# A nanobody against 6-carboxy-5,6,7,8-tetrahydropterin synthase

## The starting interface

The starting design is a nanobody that sits across several helices and loops of a bacterial enzyme, 6-carboxy-5,6,7,8-tetrahydropterin synthase. Every structure and outcome here is computed, and none comes from a measurement.

Target sequence: MYELTVRSHFDAAHFLKNYQGKCAHIHGHTWQVEVKIRGNNLDETGMLVDFSLVKKNLRAIAGQLDHSLLNDLAFFKDINPTAENISKIIFYKMEESLKEYPVSVNSVTVWESPGAAATFIKDEEEGGE

Starting design: QVQLQESGGGLVQSGGSLRLSCAASRNIIDQLDVGWYRQAPGNQRELVASITSGGRTYYVDSVKGRFTISRDIAENTVYLQMNSLNPEDTAVYYCKGEGWRGGRFYAYWGKGTQVTVSS

Modelled complex:
Amino acid sequence: MYELTVRSHFDAAHFLKNYQGKCAHIHGHTWQVEVKIRGNNLDETGMLVDFSLVKKNLRAIAGQLDHSLLNDLAFFKDINPTAENISKIIFYKMEESLKEYPVSVNSVTVWESPGAAATFIKDEEEGGE
Amino acid sequence: QVQLQESGGGLVQSGGSLRLSCAASRNIIDQLDVGWYRQAPGNQRELVASITSGGRTYYVDSVKGRFTISRDIAENTVYLQMNSLNPEDTAVYYCKGEGWRGGRFYAYWGKGTQVTVSS
């Protein structure tokens, strides 16, 4: 099994509803994003999937979030834009963008600061066996 | 069940303009993040432009300044105005709606509309 890692970033503001503390006020971060992708089968050139494709897809997703107030996105109407929820949303956007390829998204990690990150890993249904 | 339907494709001369429409089957367009994607023969489907439910737009570099995405809530429709078209813009254009509801991600794709730009 092979795992690829790609990274991007975006600048966005957020605030947390129903929270007591500094994060209840609008504030911004440079959000760092890391996506890990897995698969078993290399193509004829020895690649699992082209890094340029995966980077392009992640850049497009990051671009959709960049220079925005995350609370204004459809995804955050009913949930707070925490690092946990941001990582989950990016995970599913990446999964959708790669659905035609024989690979899977393993994890998405989002740093709100150099010292604080959240990682979303999709719950596995029982492995079947 | 949400369905998206594209229209407005066709044949146009280089330098010309087209306006694509993406109509939703339910009054939900203001609750979706909507993207336009295109796929030329032999290539992967790629994002072109998007608009969030909050109205923020994003464009890939190859179309900035030429394409404009907009939403009309009353018509339940997202538009892509394409100006200064060139042959590299030839592709099938797809509309995609994305959202988060009840703890689940969902995505809806239209069937596509052909855009052909002749030299």
């Amino acid at each position: 099994m092979y795992e690829l890692t790609v990274r991007s970033h975006f600048d966005a503001a957020h605030f947390l509803k129903n929270y007591q503390g500094k994060c209840a006020h609008i504030h911004g971060h440079t959000w760092q994003v890391e996506v890990k992708i897995r698969g078993n089968n290399l193509d004829e050139t020895g690649m699992l999937v082209d890094f340029s494709l995966v980077k392009k897809n992640l850049r497009a997703i990051a671009g959709q979030l960049d220079h925005s107030l995350l609370n204004d996105l459809a995804f955050f109407k009913d949930i707070n834009p925490t690092a946990e929820n941001i990582s989950k949303i990016i995970f599913y956007k990446m999964e959708e963008s790669l659905k035609e390829y024989p690979v899977s998204v393993n994890s998405v990690t989002v740093w709100e600061s150099p010292g604080a990150a959240a990682t979303f890993i999709k719950d596995e249904e029982e492995g079947g066996e | 069940q949400v369905q998206l339907q594209e229209s407005g494709g066709g044949l146009v001369q280089s330098g010309g303009s087209l306006r694509l429409s993406c109509a939703a089957s339910r009054n939900i367009i203001d609750q979706l993040d909507v993207g336009w994607y295109r796929q030329a023969p032999g290539n992967q489907r790629e994002l072109v432009a998007s608009i969030t439910s909050g109205g923020r737009t994003y464009y890939v570099d190859s179309v900035k300044g030429r394409f404009t995405i907009s939403r009309d809530i009353a018509e339940n429709t997202v538009y892509l105005q394409m100006n200064s078209l060139n042959p590299e813009d030839t592709a099938v254009y797809y509309c995609k709606g994305e959202g988060w509801r009840g703890g689940r991600f969902y995505a809806y794709w239209g069937k596509g509309t052909q855009v052909t730009v002749s030299s």

Residues are numbered sequentially along each chain, not by an antibody scheme. In the binder's CDR3 loop, Trp100 lies against the target's Phe75, Ile79, Lys88, Ile89 and Tyr92, with binder residues Phe105, Glu98 and Lys96 nearby. CDR2 follows the target from Gly63 to Ala74, and CDR1 reaches Ala74 through Asp33. The framework also takes part: its Glu46 forms a salt bridge with target Lys56, its Leu47 rests on target Ala60 and Gln64, and its Trp109 hydrogen-bonds to target Glu96.

Each candidate carries a mutation in the binder and is compared with its parent, the best design so far.

## CDR3 around target Phe75

Following Glu98Asp, the target is predicted to be bound less well than by the parent. Both acids lie against target Phe75 and form a salt bridge with target Lys93. Elsewhere, binder Ala107 meets target Glu96, while binder Leu47 leaves target Ala60. Aspartate is one methylene shorter, so keeping the same partners may require a less comfortable fit, although the contacts alone do not establish this.

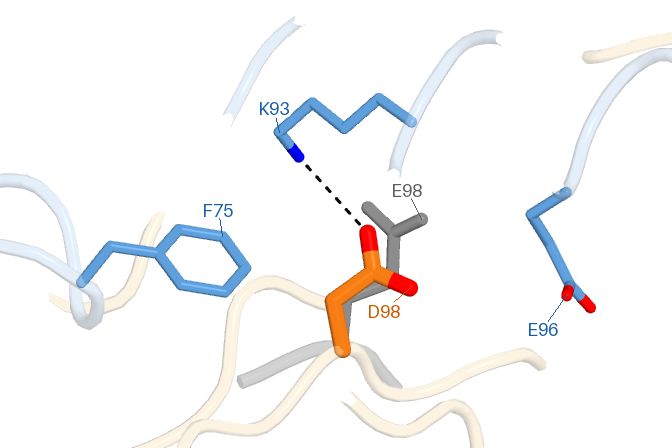
Glu98Asp with target Phe75, Lys93 and Glu96; in the close-ups, the old side chain is gray, the new one orange and the target blue. Only one of the repeated predictions is pictured each time, with dashes for its possible hydrogen bonds; some don't hold up in repeat predictions, and the text doesn't count them.

Set against the parent, Glu98Tyr is computed to be far worse. The model cannot place this candidate on the target with confidence, so there are no new contacts to read. Tyrosine is bulky and uncharged, and cannot replace glutamate's salt bridge with target Lys93. Together with the aspartate result, this suggests that both charge and reach matter here.

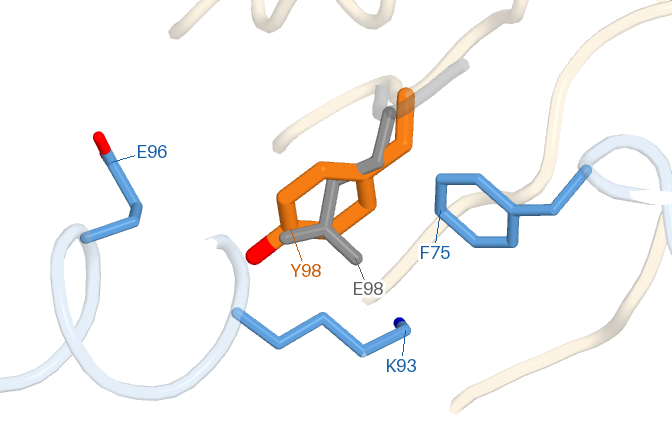
Glu98Tyr laid onto the parent's pose, with target Phe75, Lys93 and Glu96.

The Phe105Leu candidate's predicted affinity decreases. Phenylalanine sits against two target rings, Phe75 and Tyr92. Leucine keeps Tyr92 and touches target Lys93, but no longer reaches Phe75. Being hydrophobic is apparently not enough: a broad, flat ring probably spans this aromatic surface better than a smaller branched chain.

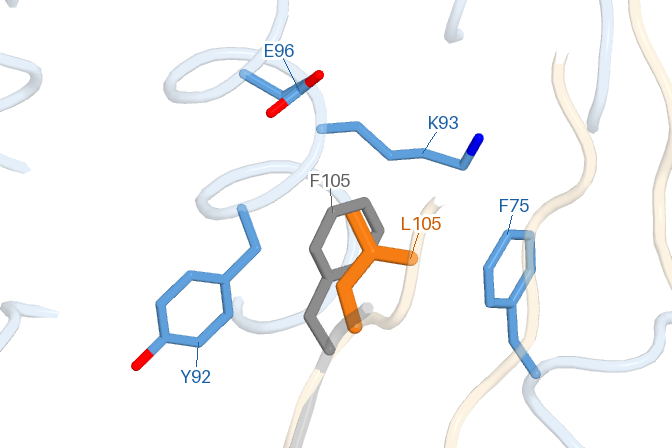
Phe105Leu with target Phe75, Tyr92, Lys93 and Glu96.

Gly99Ile is flagged for a large predicted loss of affinity. The glycine only grazes target Phe75, and the isoleucine candidate has no dependable docking arrangement. Glycine takes little room and allows backbone angles that a β-branched residue resists. Isoleucine may therefore crowd the interface or distort the loop between binder Glu98 and Trp100.

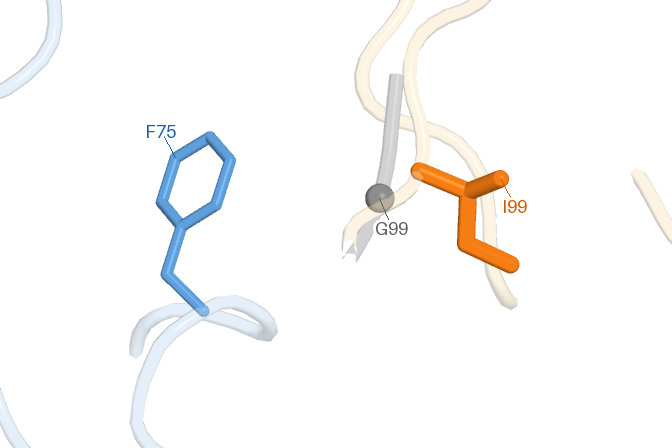
Gly99Ile with target Phe75.

## Across the three loops

With Leu32Lys in CDR1, weaker binding is expected than with the parent. Either side chain makes only glancing contact with target Ala74. The differences lie elsewhere: the backbone of binder Gly103 gains a hydrogen bond to target Lys88, and binder Gly54 loses its backbone hydrogen bond with target Asp72. Leucine may help support the loops in a way that a charged lysine cannot.

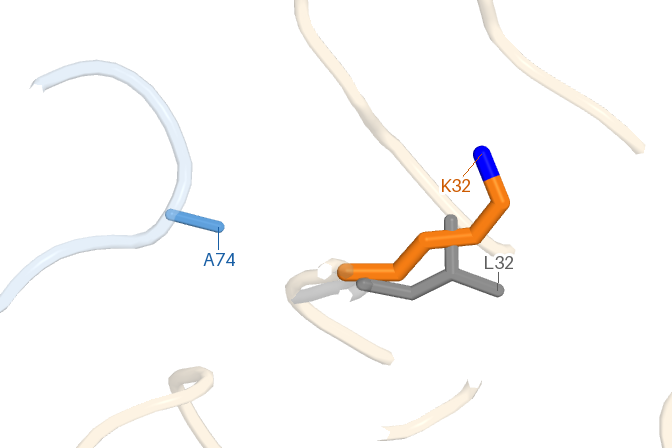
Leu32Lys with target Ala74.

Lys96His, in CDR3, compares very poorly with the parent in the prediction. The binder's lysine lies against the target's Glu96, placing a positive side chain beside a negative one. With histidine, no reliable complex emerges. Histidine is shorter, stiffer and mostly neutral at physiological pH, so it plausibly lacks both the reach and the charge that suit this spot.

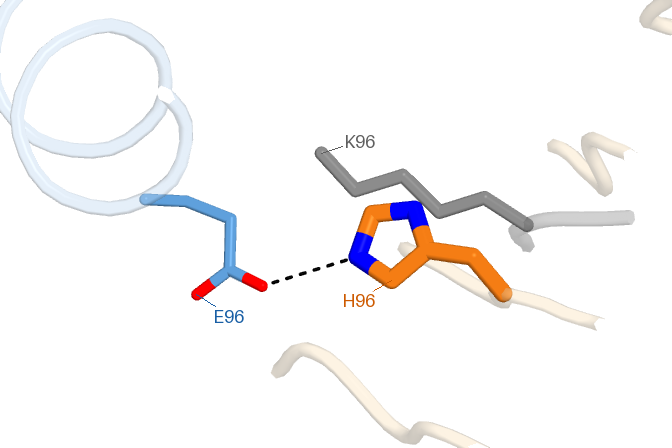
Binder Lys96His with target Glu96.

Modelled affinity falls for Tyr58Trp, in CDR2. Tyrosine lies on the target helix at Gly63 and Gln64, where glycine's lack of a side chain leaves room for a ring. Tryptophan contacts target Ala60 instead, and binder Leu47 loses its own contact with that alanine. The larger ring seems to abandon a good seat and compete with a neighbour.

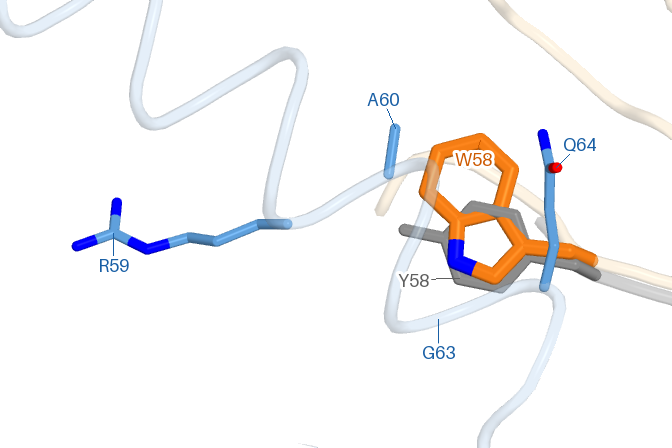
Tyr58Trp with target Arg59, Ala60, Gly63 and Gln64.

## CDR2 and CDR1 near target Leu73 and Ala74

For Thr52Asn, the prediction signals a gain in affinity. Asparagine keeps threonine's contact with target Leu73 and adds a hydrogen bond to the backbone of target Gln64. Binder Asp33 also gains a salt bridge with target Lys93, and binder Ala107 meets target Glu96. In exchange, binder Gly54 loses its hydrogen bond with target Asp72, and binder Arg56 slips off target Ser68.

The amide extends slightly farther than threonine's hydroxyl while remaining compact, which may suit the space available. This candidate becomes the parent.

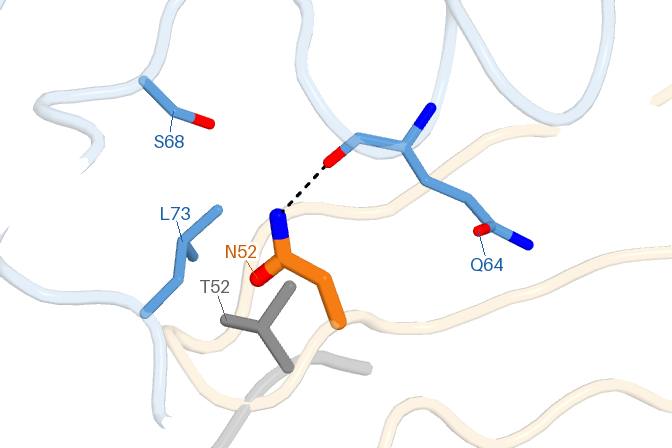
Thr52Asn with target Gln64, Ser68 and Leu73.

After Gln31Phe, the target is expected to be bound much less well than by the new parent. Glutamine merely brushes target Ala74, yet the phenylalanine candidate cannot be positioned with any certainty. So light a contact does not explain so large a drop. One possibility is that a bulky hydrophobic ring at this edge disturbs CDR1.

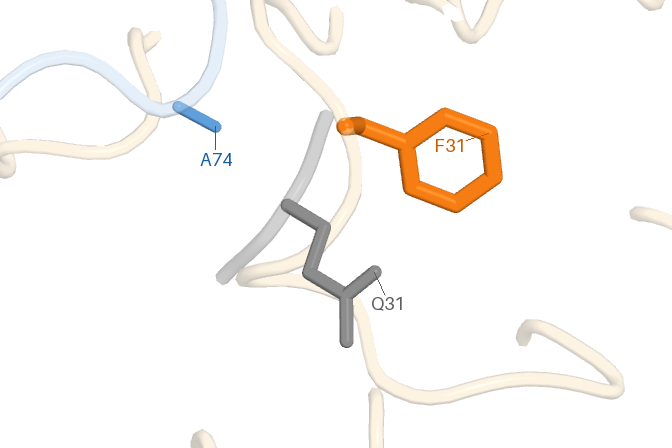
Gln31Phe laid onto the parent's pose, with target Ala74.

Asn52Pro comes out worse than the parent in the model. Proline touches target Gln64 but loses asparagine's hydrogen bond to it, along with the contact with target Leu73. Next door, binder Ser53 stops packing against target Ala74 and now hydrogen-bonds to it backbone to backbone. Proline has no hydrogen-bond donor and restricts the main chain, so it probably reshapes this part of CDR2.

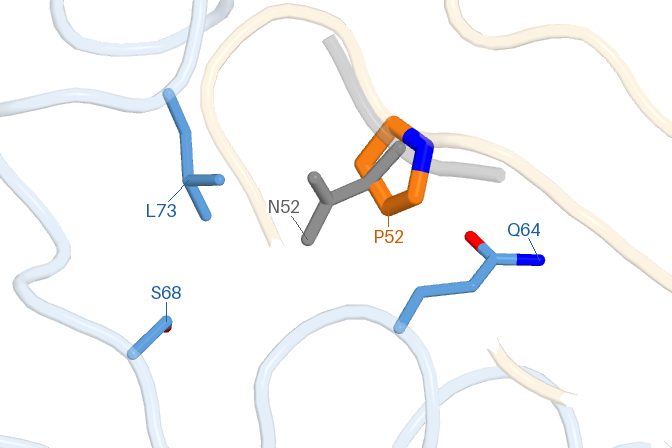
Asn52Pro with target Gln64, Ser68 and Leu73.

The Gln31Glu candidate's predicted affinity is roughly maintained. Glutamate has nearly the same shape as glutamine and makes the same faint contact with target Ala74. This edge appears to accept a negative charge on a polar side chain of similar size. With no clear gain, the parent keeps glutamine.

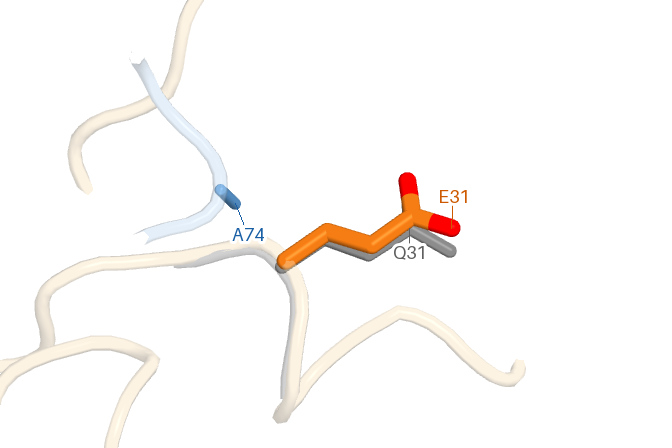
Gln31Glu with target Ala74.

Asn52Arg raises a warning of a large loss in computed affinity. Arginine keeps the contact with target Leu73 and the hydrogen bond to the backbone of Gln64, and adds bonds to target Ser68 and the backbone of Leu69. Binder Asp33 and Ser53 gain hydrogen bonds to the target backbone at Ala74 and Asp72, respectively, and binder Leu47 gains contact with target Gln64.

However, binder Asp33 loses both target Phe75 and its salt bridge with Lys93, and binder Arg56 no longer rests on target His67. Fitting a long, charged side chain here may push its neighbours out of place. Extra hydrogen bonds do not guarantee a better interface.

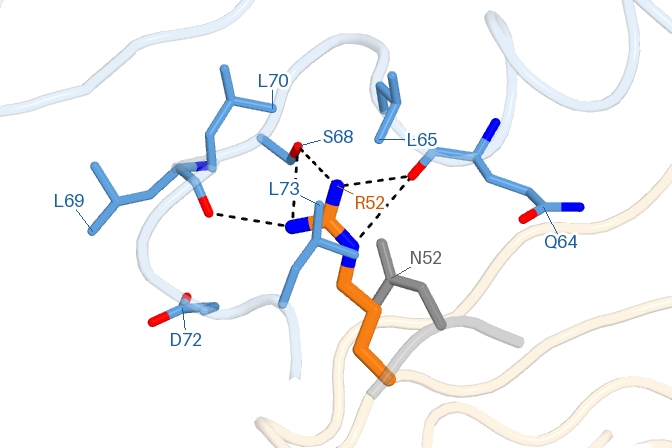
Asn52Arg with target Gln64, Leu65, Ser68, Leu69, Leu70, Asp72 and Leu73.

Following Ser53Ala, the target is predicted to be bound better than by the parent. Alanine still lies against target Ala74 but gives up serine's hydrogen bond to its backbone. Binder Asp33 now bonds to that backbone and settles against target Leu73 and Ala74, losing its salt bridge with Lys93. Binder Asn52 loses its bond to target Gln64, and binder Tyr58 loses a contact with target Ala60.

Removing the hydroxyl may let Asp33 move in while leaving a methyl group to face the target's alanine. The result also suggests that Asn52's value does not rest on its hydrogen bond alone. Thr52Asn/Ser53Ala is now the parent.

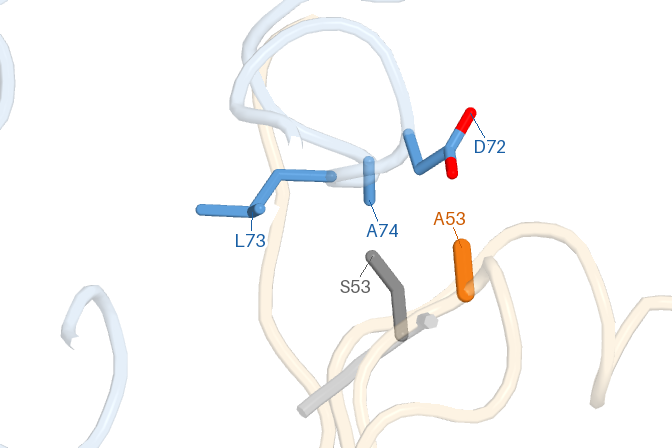
Ser53Ala with target Asp72, Leu73 and Ala74.

Relative to this parent, Ser50Val is modelled as far worse. Serine hardly reaches target Gln64, whereas valine presses against it. Meanwhile, binder Asp33 loses target Leu73 and Phe75, and binder Arg56 loses its packing on target His67. The branched side chain may act as a wedge, making a local contact while holding the surrounding surfaces apart.

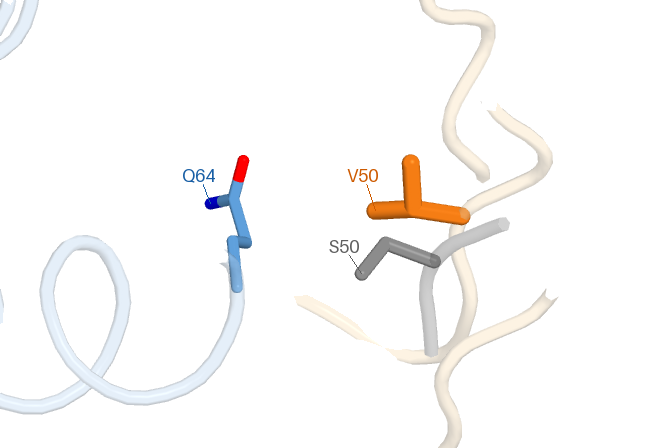
Ser50Val with target Gln64.

## The rim of the interface

Predicted affinity again holds about steady with Gln31Glu, this time in the parent carrying Ala53. Here glutamine skims target Ala74 and Lys77, and glutamate forms a salt bridge with Lys77. An exposed ion pair often gains little, because both charges are already well solvated by water. That may apply here, and the mutation is not kept.

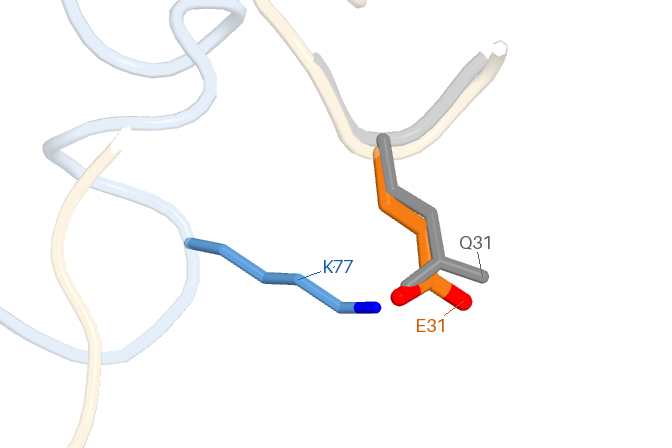
Gln31Glu with target Lys77.

Arg101His registers as likely neutral for predicted affinity. Neither residue holds a lasting contact with the target, which probably explains the tolerance. Binder Glu98 comes close to the like-charged target Glu96, without an evident overall cost. The parent is unchanged.

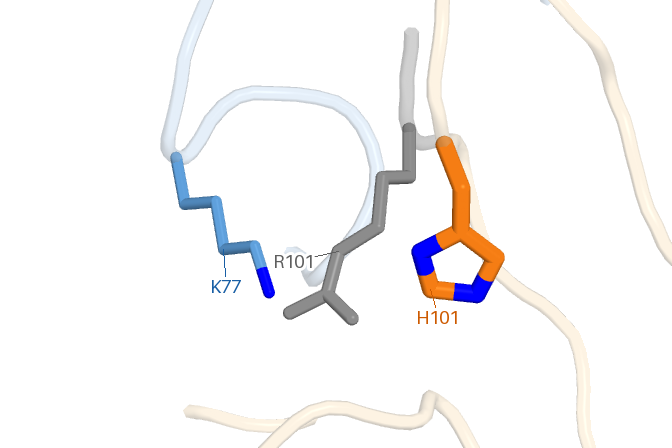
Arg101His with target Lys77.

With Arg56Lys, the target is expected to be bound about as well as by the parent. Lysine preserves arginine's hydrogen bond to the backbone of target His67 and still lies along that residue, though it loses target Ser68. A long, positive hydrogen-bond donor seems sufficient here. Arginine stays.

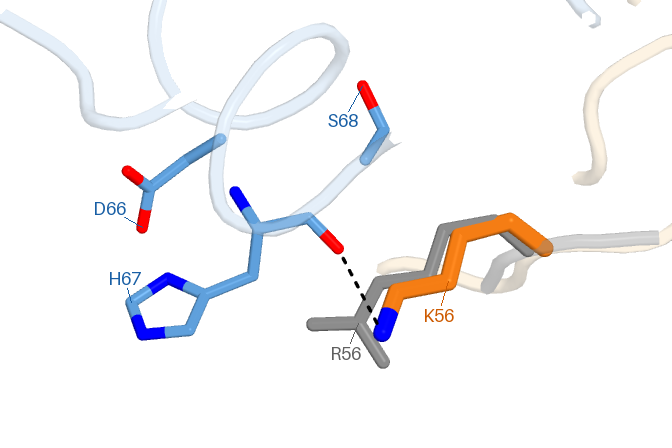
Arg56Lys with target Asp66, His67 and Ser68.

## The whole interface

The best design overall is Thr52Asn/Ser53Ala. It is predicted to bind far better than the starting design, and its interface is modelled with confidence.

Final design: QVQLQESGGGLVQSGGSLRLSCAASRNIIDQLDVGWYRQAPGNQRELVASINAGGRTYYVDSVKGRFTISRDIAENTVYLQMNSLNPEDTAVYYCKGEGWRGGRFYAYWGKGTQVTVSS

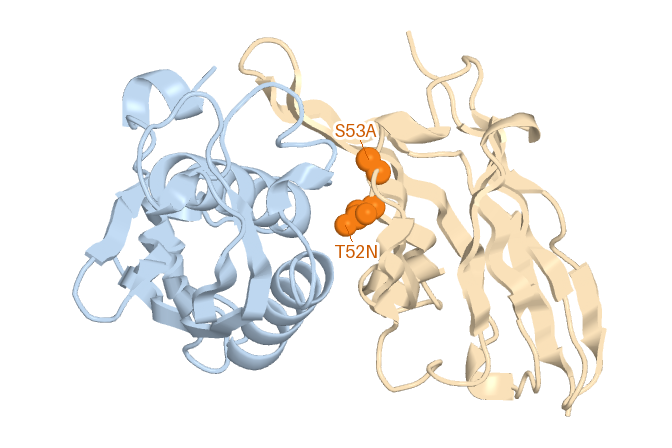
The final complex, with the target pale blue, the binder pale orange and the side chains that differ from the start as orange spheres.

The predictions favor an aromatic CDR3 surface with matching charges beside it. Binder Trp100 and Phe105 cover target Phe75 and Tyr92, while binder Glu98 and Lys96 pair with target Lys93 and Glu96, respectively. In the framework, Gln44 and Glu46 meet target Asn57 and Lys56, Leu47 covers target Ala60 and Gln64, and Trp109 bonds to target Glu96. Trp100 and these framework residues are never mutated, so their importance is inferred from contacts alone.

Around target Gln64, Leu73 and Ala74, the predictions favor compact binder residues: Ser50, Asn52 and Ala53, with room for Asp33 to reach the target backbone. Binder position 58 prefers tyrosine to tryptophan, and position 56 accepts arginine or lysine. Position 31 tolerates glutamate, and position 101 histidine.

The changes to avoid, on these predictions, are added bulk at binder positions 31, 50 and 99, proline or arginine at 52, and lysine at 32. The same goes for shortening or neutralizing the charged side chains at 96 and 98, or replacing the ring at 105 with leucine. Overall, the modelled target favors side chains that fit without displacing their neighbours.